Designing a nanobody against a NifB/NifX family protein

The surface this nanobody covers is built around a helix of the target, with strands and loops alongside, and it offers a mixture of aromatic, aliphatic and charged side chains. The target is a NifB/NifX family molybdenum-iron cluster-binding protein, possibly just one domain of it. Nothing here is measured: every structure and every effect on binding is a model's prediction.

Target sequence: MTRVCVPTAGPGGLEDAVGEHFGRVPTYTIFDSGTRKVEIVGNTSEHAGGSGLPADILSKLNINVLLCRGAGRRALDIFGNNGIEVCIGVDGTAGEAIYAWKAGTLSSASNADACQQHAFHDHTKDET

Starting nanobody: QVQLQESGGGLVQPGGSLRLSCSASGSSIIDYDMGWYRQALGKQRELVANINFLGLIKYIDSVKGRFTISRDNAKNMVYLQMNSLKPEDTAVYFCNARLNDGPSGLGIQNYWGQGTQVTVSS

Structure prediction before any mutation:
Amino acid sequence: MTRVCVPTAGPGGLEDAVGEHFGRVPTYTIFDSGTRKVEIVGNTSEHAGGSGLPADILSKLNINVLLCRGAGRRALDIFGNNGIEVCIGVDGTAGEAIYAWKAGTLSSASNADACQQHAFHDHTKDET
Amino acid sequence: QVQLQESGGGLVQPGGSLRLSCSASGSSIIDYDMGWYRQALGKQRELVANINFLGLIKYIDSVKGRFTISRDNAKNMVYLQMNSLKPEDTAVYFCNARLNDGPSGLGIQNYWGQGTQVTVSS
């Protein structure tokens, strides 16, 4: 079971655009690979609590994968230390990003291996 | 592992409607991209409509507003509602199921039905 998160620039959903920043967005669009459901989580930042820091995502969302346009090294380290795989260089819509992730055509920010869904088949993780 | 069977083709007058059905068996289609393709006599097979595993839909321009693809994952069915049919829509229509498991899976899997004939003629 993998919860895949896309920061979204507008109201959220699969047809919404991938946000410019991972945390300074109005919504997160989350695909759960186990239930196949799409969830939209609001991120209203009226005060410093919604400042776009990794802690906001870690405290508010239970995710395994983040698909975003980019993130700074410190943010990537924080996500990686908390077991979140970050795929960068993602653009277009949230649906296109999730599709590319499932197809294994995205790159991981923390290594050269492709980002992809492994759990659709056996739920056995490869050690490659 | 997926077997596909199309039905609902036939002869219809211009401006008429048909509903194609694709029944899948052997595996659930829930993770598959499902599509309808057509092949007219002497032409290459072309995409008509696609509905991916997320439910996102694409059509070729010539059928937009006239054709509607849908899927019912619980019944393992895919449909193509074809309205305002034109002689140019005459073709064999094929159901397609596509799964891309990425490098760690079985790779790209494509399955095709036998096709169903649609003829639009006066």

Numbering runs sequentially along each chain, without an antibody scheme. All three binding loops of the nanobody take part. CDR1 reaches the target's Arg36, Tyr99 and Lys102, CDR2 lies across Leu14, Phe31 and the helix, and CDR3 meets the helix's end and residues beyond it. Each trial edits the running best, which at first is the starting design.

In trial 1, after D101N, the binder likely binds as before. The binder's Asp101, in CDR3, rests against target His121, whereas the neutral asparagine only grazes target Ala103 and Gln116. The pose shifts, and the binder's Asp31 and Asn100 lose their contacts with target Phe120 and Ala103 respectively. This suggests that neither the charge nor those contacts are essential. The running best is unchanged.

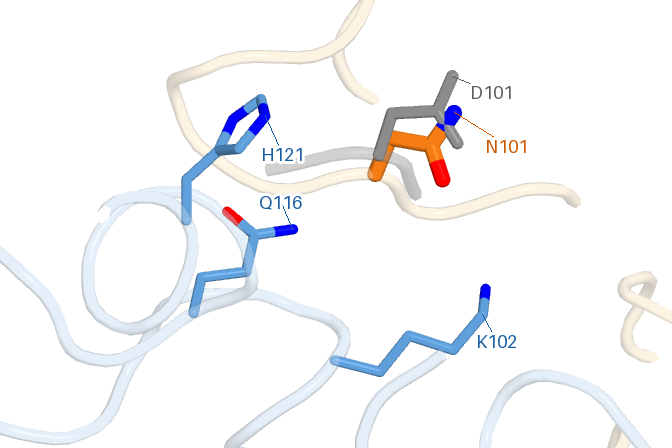
D101N with the target's Lys102, Gln116 and His121, showing the old side chain in gray, the new one in orange and target residues in blue. The close-ups each come from a single predicted structure, whose polar contacts are dashed; some don't hold up in repeat predictions, and the text doesn't count them.

What D33Y does in trial 2 is sharply reduce predicted binding. The binder's Asp33, in CDR1, lies against target Tyr99 and hydrogen-bonds to it. With tyrosine here, the model cannot place the binder reliably. A bulky ring is probably a poor substitute for a short hydrogen-bond acceptor, and Asp33 stays.

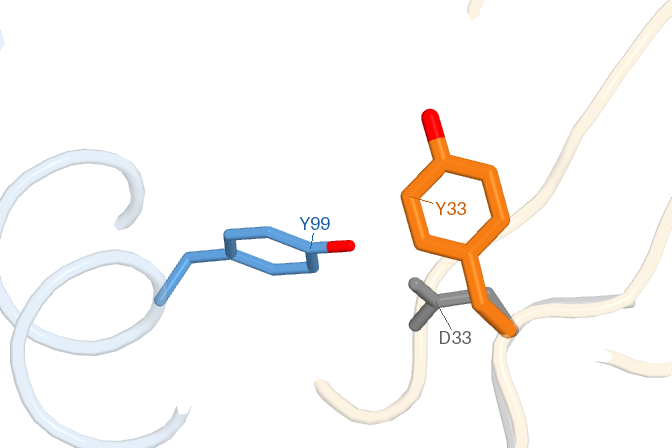
D33Y near target Tyr99, with the variant laid onto the earlier design's pose.

After L99F, in trial 3, the binder is expected to lose affinity relative to the running best. Its Leu99, in CDR3, just brushes target Lys102, and phenylalanine makes no lasting contact with the target. The extra hydrophobic bulk seems to find no partner, though so faint a lost contact hardly explains the drop. The edit is discarded.

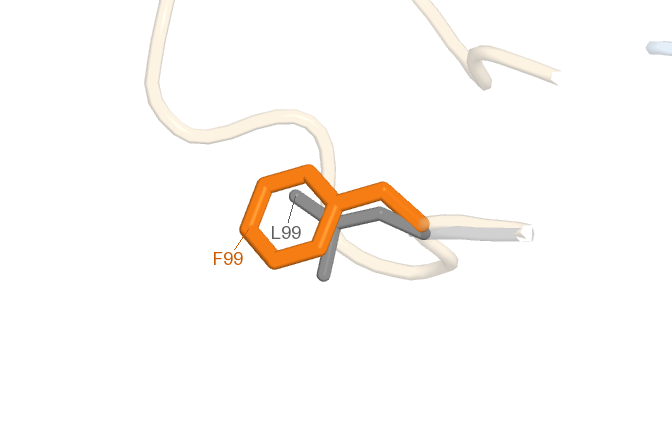
L99F, with the old binder laid onto the new pose and no target residue close enough to draw.

For D31H, in trial 4, predicted binding to the target is much lower. The binder's Asp31, in CDR1, forms a salt bridge with target Arg36, makes a backbone hydrogen bond to Lys102 and touches Phe120. The histidine variant has no dependable pose and is dropped. Histidine lacks the negative charge, so losing the salt bridge is a likely cause.

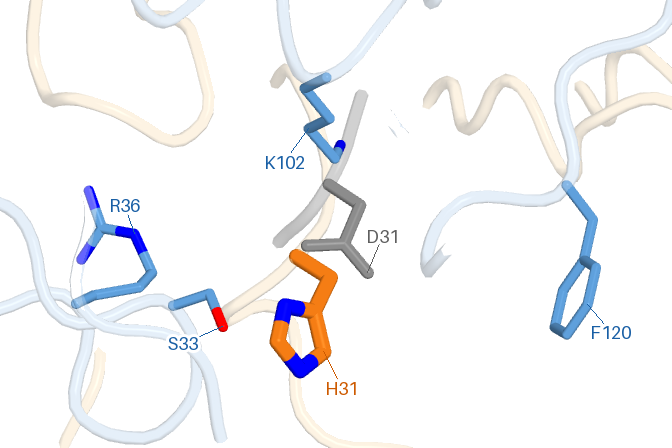
D31H with the target's Ser33, Arg36, Lys102 and Phe120.

Relative to the running best, F53Y in trial 5 is predicted to make the nanobody a far poorer binder. Its Phe53, in CDR2, nestles among the target's Phe31, Tyr99 and Lys102. Tyrosine adds only a hydroxyl, yet the binding arrangement becomes uncertain. The site may have neither room nor a partner for that polar group, so Phe53 stays.

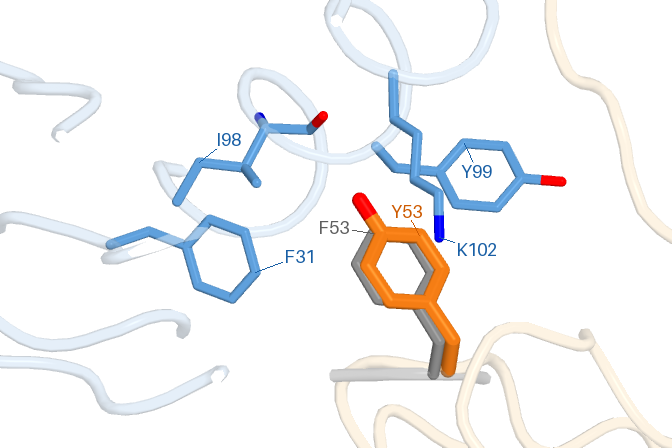
F53Y with the target's Phe31, Ile98, Tyr99 and Lys102.

In trial 6, after D33E, the binder likely binds much more loosely. Glutamate keeps the charge of the binder's Asp33 but extends it by one carbon, and no trustworthy pose results. Charge alone is evidently insufficient: the hydrogen bond to target Tyr99 probably depends on aspartate's exact reach. The edit is rejected.

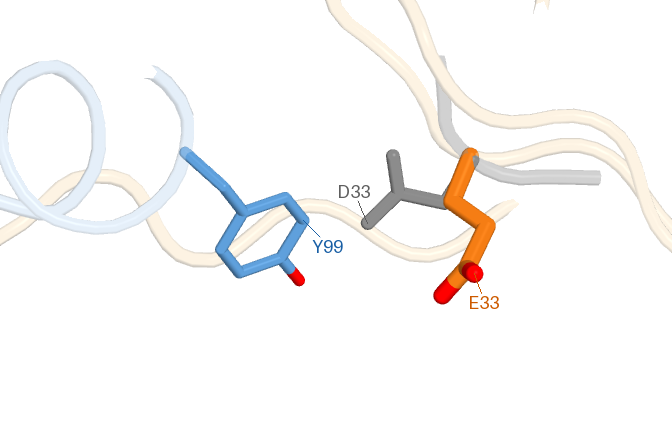
D33E beside target Tyr99.

What N52P does in trial 7 is greatly weaken modelled binding. The binder's Asn52, in CDR2, leans on target Tyr99, and with proline the model finds no convincing complex. Proline restricts the backbone and removes its amide hydrogen, which could distort the loop carrying the binder's Phe53 and Leu54. Asn52 is retained.

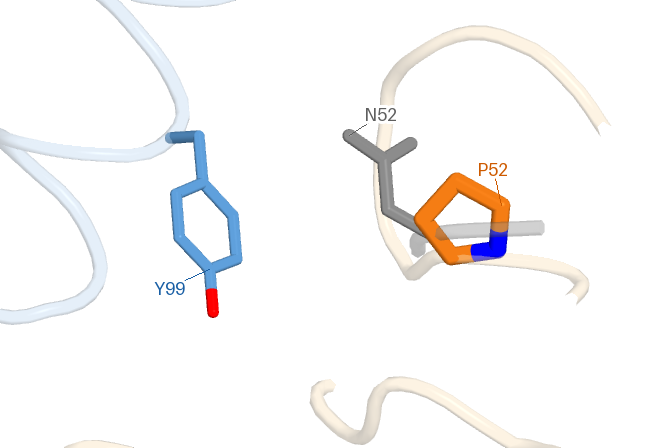
N52P beside target Tyr99.

After L99N, in trial 8, the binder is expected to gain affinity over the running best. Where leucine only skims target Lys102, the binder's new Asn99 hydrogen-bonds to it, and the pose shifts. Taken with the phenylalanine result, this suggests that the position is better served by a small polar side chain than by a hydrophobic one. This design becomes the running best.

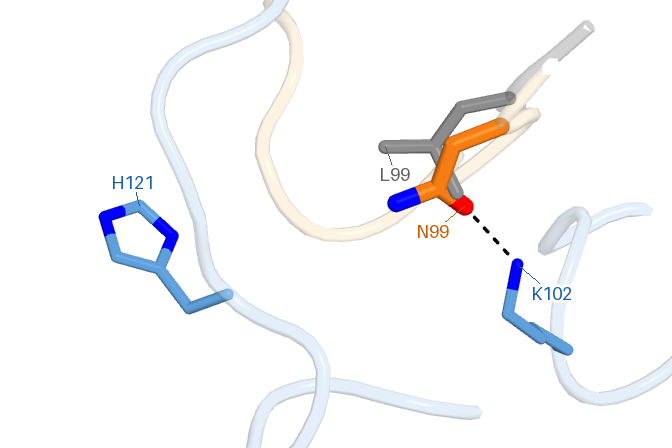
L99N with the target's Lys102 and His121.

For D33W, in trial 9, computed binding is far lower. Tryptophan replaces the binder's carboxylate beside target Tyr99 with a large double ring, and the binder can no longer be placed with confidence. Tyrosine, glutamate and tryptophan are all larger than aspartate, consistent with a tight spot that needs a short acceptor. Asp33 stays.

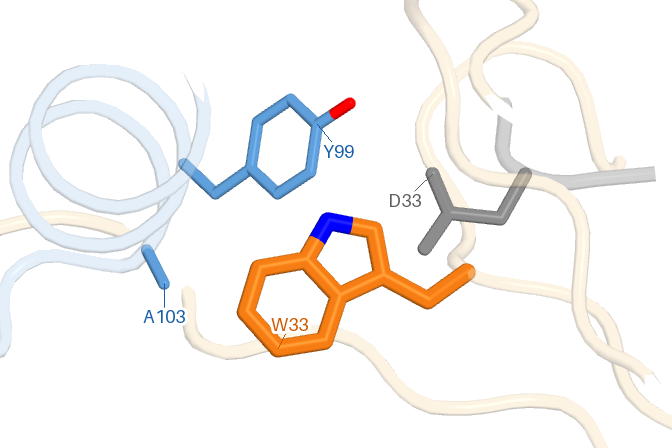
D33W with the target's Tyr99 and Ala103.

Relative to the running best, L54V in trial 10 yields a much poorer predicted binder. In CDR2, the binder's Leu54 fits against the target's Phe31, Gly95 and Ile98, while the valine variant lacks a reliable pose. Valine is also hydrophobic, but it is shorter and branches nearer the backbone, so it may fail to fill this patch. Leucine is kept.

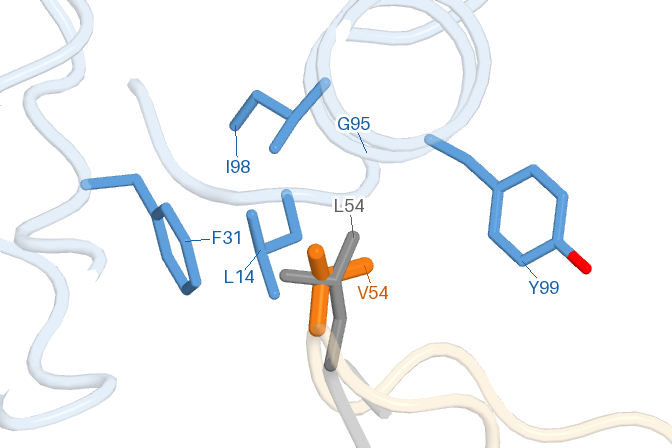
L54V with the target's Leu14, Phe31, Gly95, Ile98 and Tyr99.

In trial 11, after F53L, the binder likely binds far more loosely. The ring of its Phe53 lies against the target's Phe31, Tyr99 and Lys102, and with leucine no clear pose emerges. A smaller, branched side chain presumably cannot reproduce those flat contacts, so the edit is set aside.

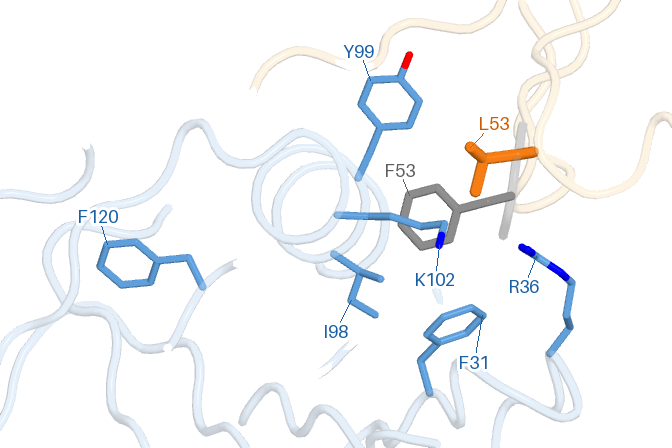
F53L with the target's Phe31, Arg36, Ile98, Tyr99, Lys102 and Phe120.

What G55D does in trial 12 is boost predicted binding. Neither glycine nor aspartate at this CDR2 position keeps a steady contact with the target, so the contacts do not explain the gain. An effect on loop shape or overall charge is possible but unproven. Asp55 joins Asn99 in the running best.

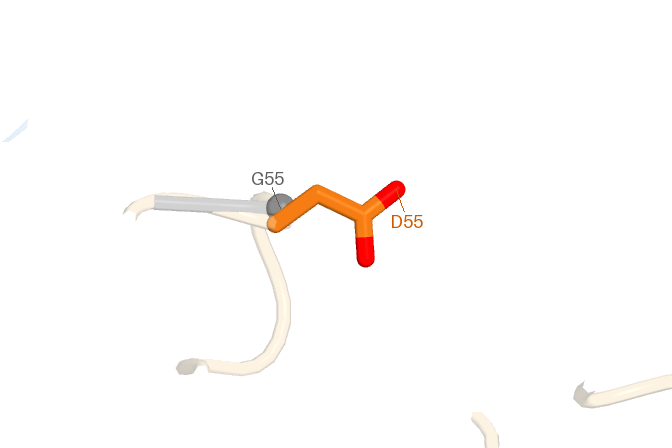
G55D, with no target residue close enough to draw.

After F53M, in trial 13, the binder is expected to show a large loss in affinity relative to the running best. Flexible methionine replaces the ring that meets the target's Phe31, Tyr99 and Lys102, and again the pose is unresolved. Together with tyrosine and leucine, this points to a site matched closely to a plain aromatic ring. Phe53 remains.

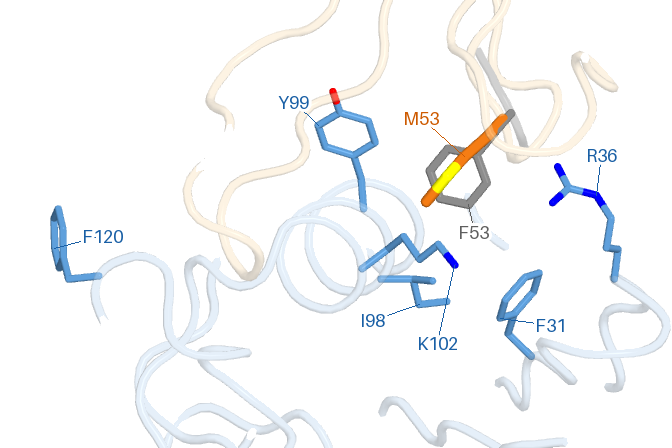
F53M with the target's Phe31, Arg36, Ile98, Tyr99, Lys102 and Phe120.

For P103R, in trial 14, predicted binding to the target is higher. The binder's Pro103, in CDR3, has only glancing contact with the target's Lys102, Ala103, Gly104 and Cys115. Arginine forms a salt bridge with target Glu85, lies along Trp101 and Lys102, and makes a backbone-to-backbone hydrogen bond with Lys102. The binder's Asp101 also comes to rest on that lysine. Arginine's reach and charge probably both help, as may the backbone amide hydrogen that proline lacks. The edit is carried forward.

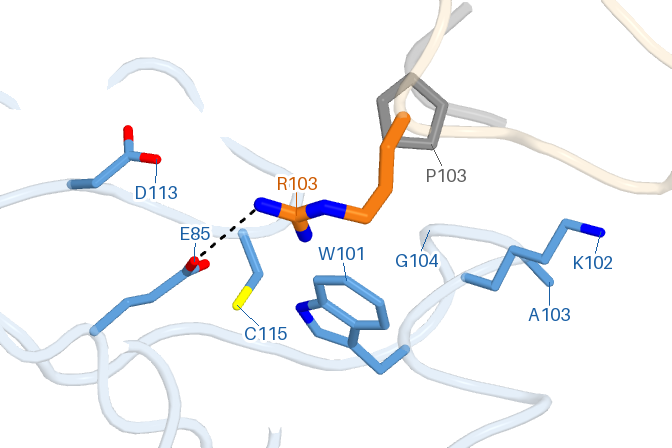
P103R with the target's Glu85, Trp101, Lys102, Ala103, Gly104, Asp113 and Cys115.

Relative to the running best, N100S in trial 15 is predicted to make a far weaker binder. The binder's Asn100, in CDR3, sits against target Ala103, whereas serine hydrogen-bonds to target Tyr99. Elsewhere, the binder's Leu56 leaves target Glu15, its Asn99 loses the hydrogen bond to target Lys102, and its Gly102 loses the backbone bond to target Ala103. One new hydrogen bond apparently cannot repay this wider disruption, and Asn100 stays.

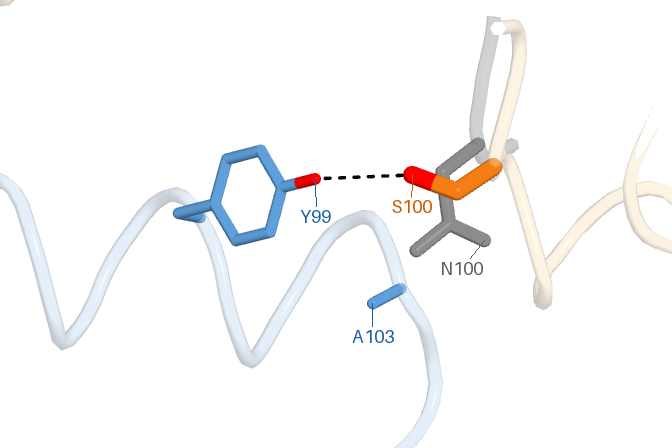
N100S with the target's Tyr99 and Ala103.

The overall best design carries G55D, L99N and P103R. It is predicted to bind far better than the start, and its interface is modelled with confidence.

Final nanobody: QVQLQESGGGLVQPGGSLRLSCSASGSSIIDYDMGWYRQALGKQRELVANINFLDLIKYIDSVKGRFTISRDNAKNMVYLQMNSLKPEDTAVYFCNARNNDGRSGLGIQNYWGQGTQVTVSS

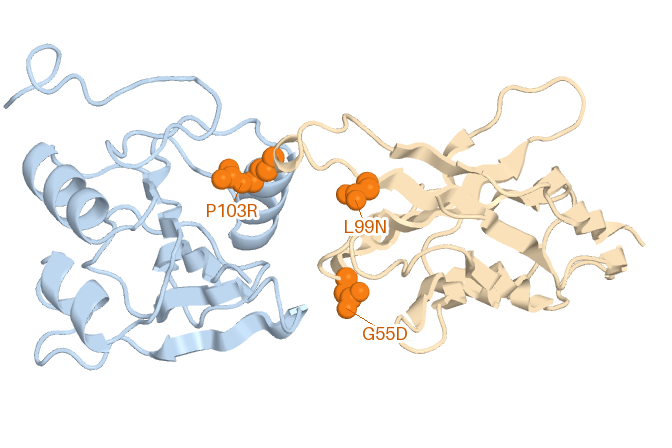
The whole final complex, with the target in pale blue, the binder in pale orange and side chains that differ from the start as orange spheres.

For this target, the predictions favor closely fitted CDR1 and CDR2 loops. Binder position 31 calls for a negative charge facing target Arg36, and position 33 for a short aspartate against target Tyr99, which the binder's Asn52 and Arg98 also meet. Phenylalanine at 53 and leucine at 54 suit the hydrophobic patch around target Phe31. Aspartate is preferred to glycine at 55, for reasons unknown.

In CDR3, the predictions favor polar contacts around the end of the target's helix: asparagine at binder position 99 to bond with target Lys102, asparagine retained at 100, and a long, positive arginine at 103 to reach target Glu85. They argue against histidine at binder position 31, larger side chains at 33, proline at 52, hydrophobic bulk at 99, shortening 54 or 100, and even conservative replacements of Phe53.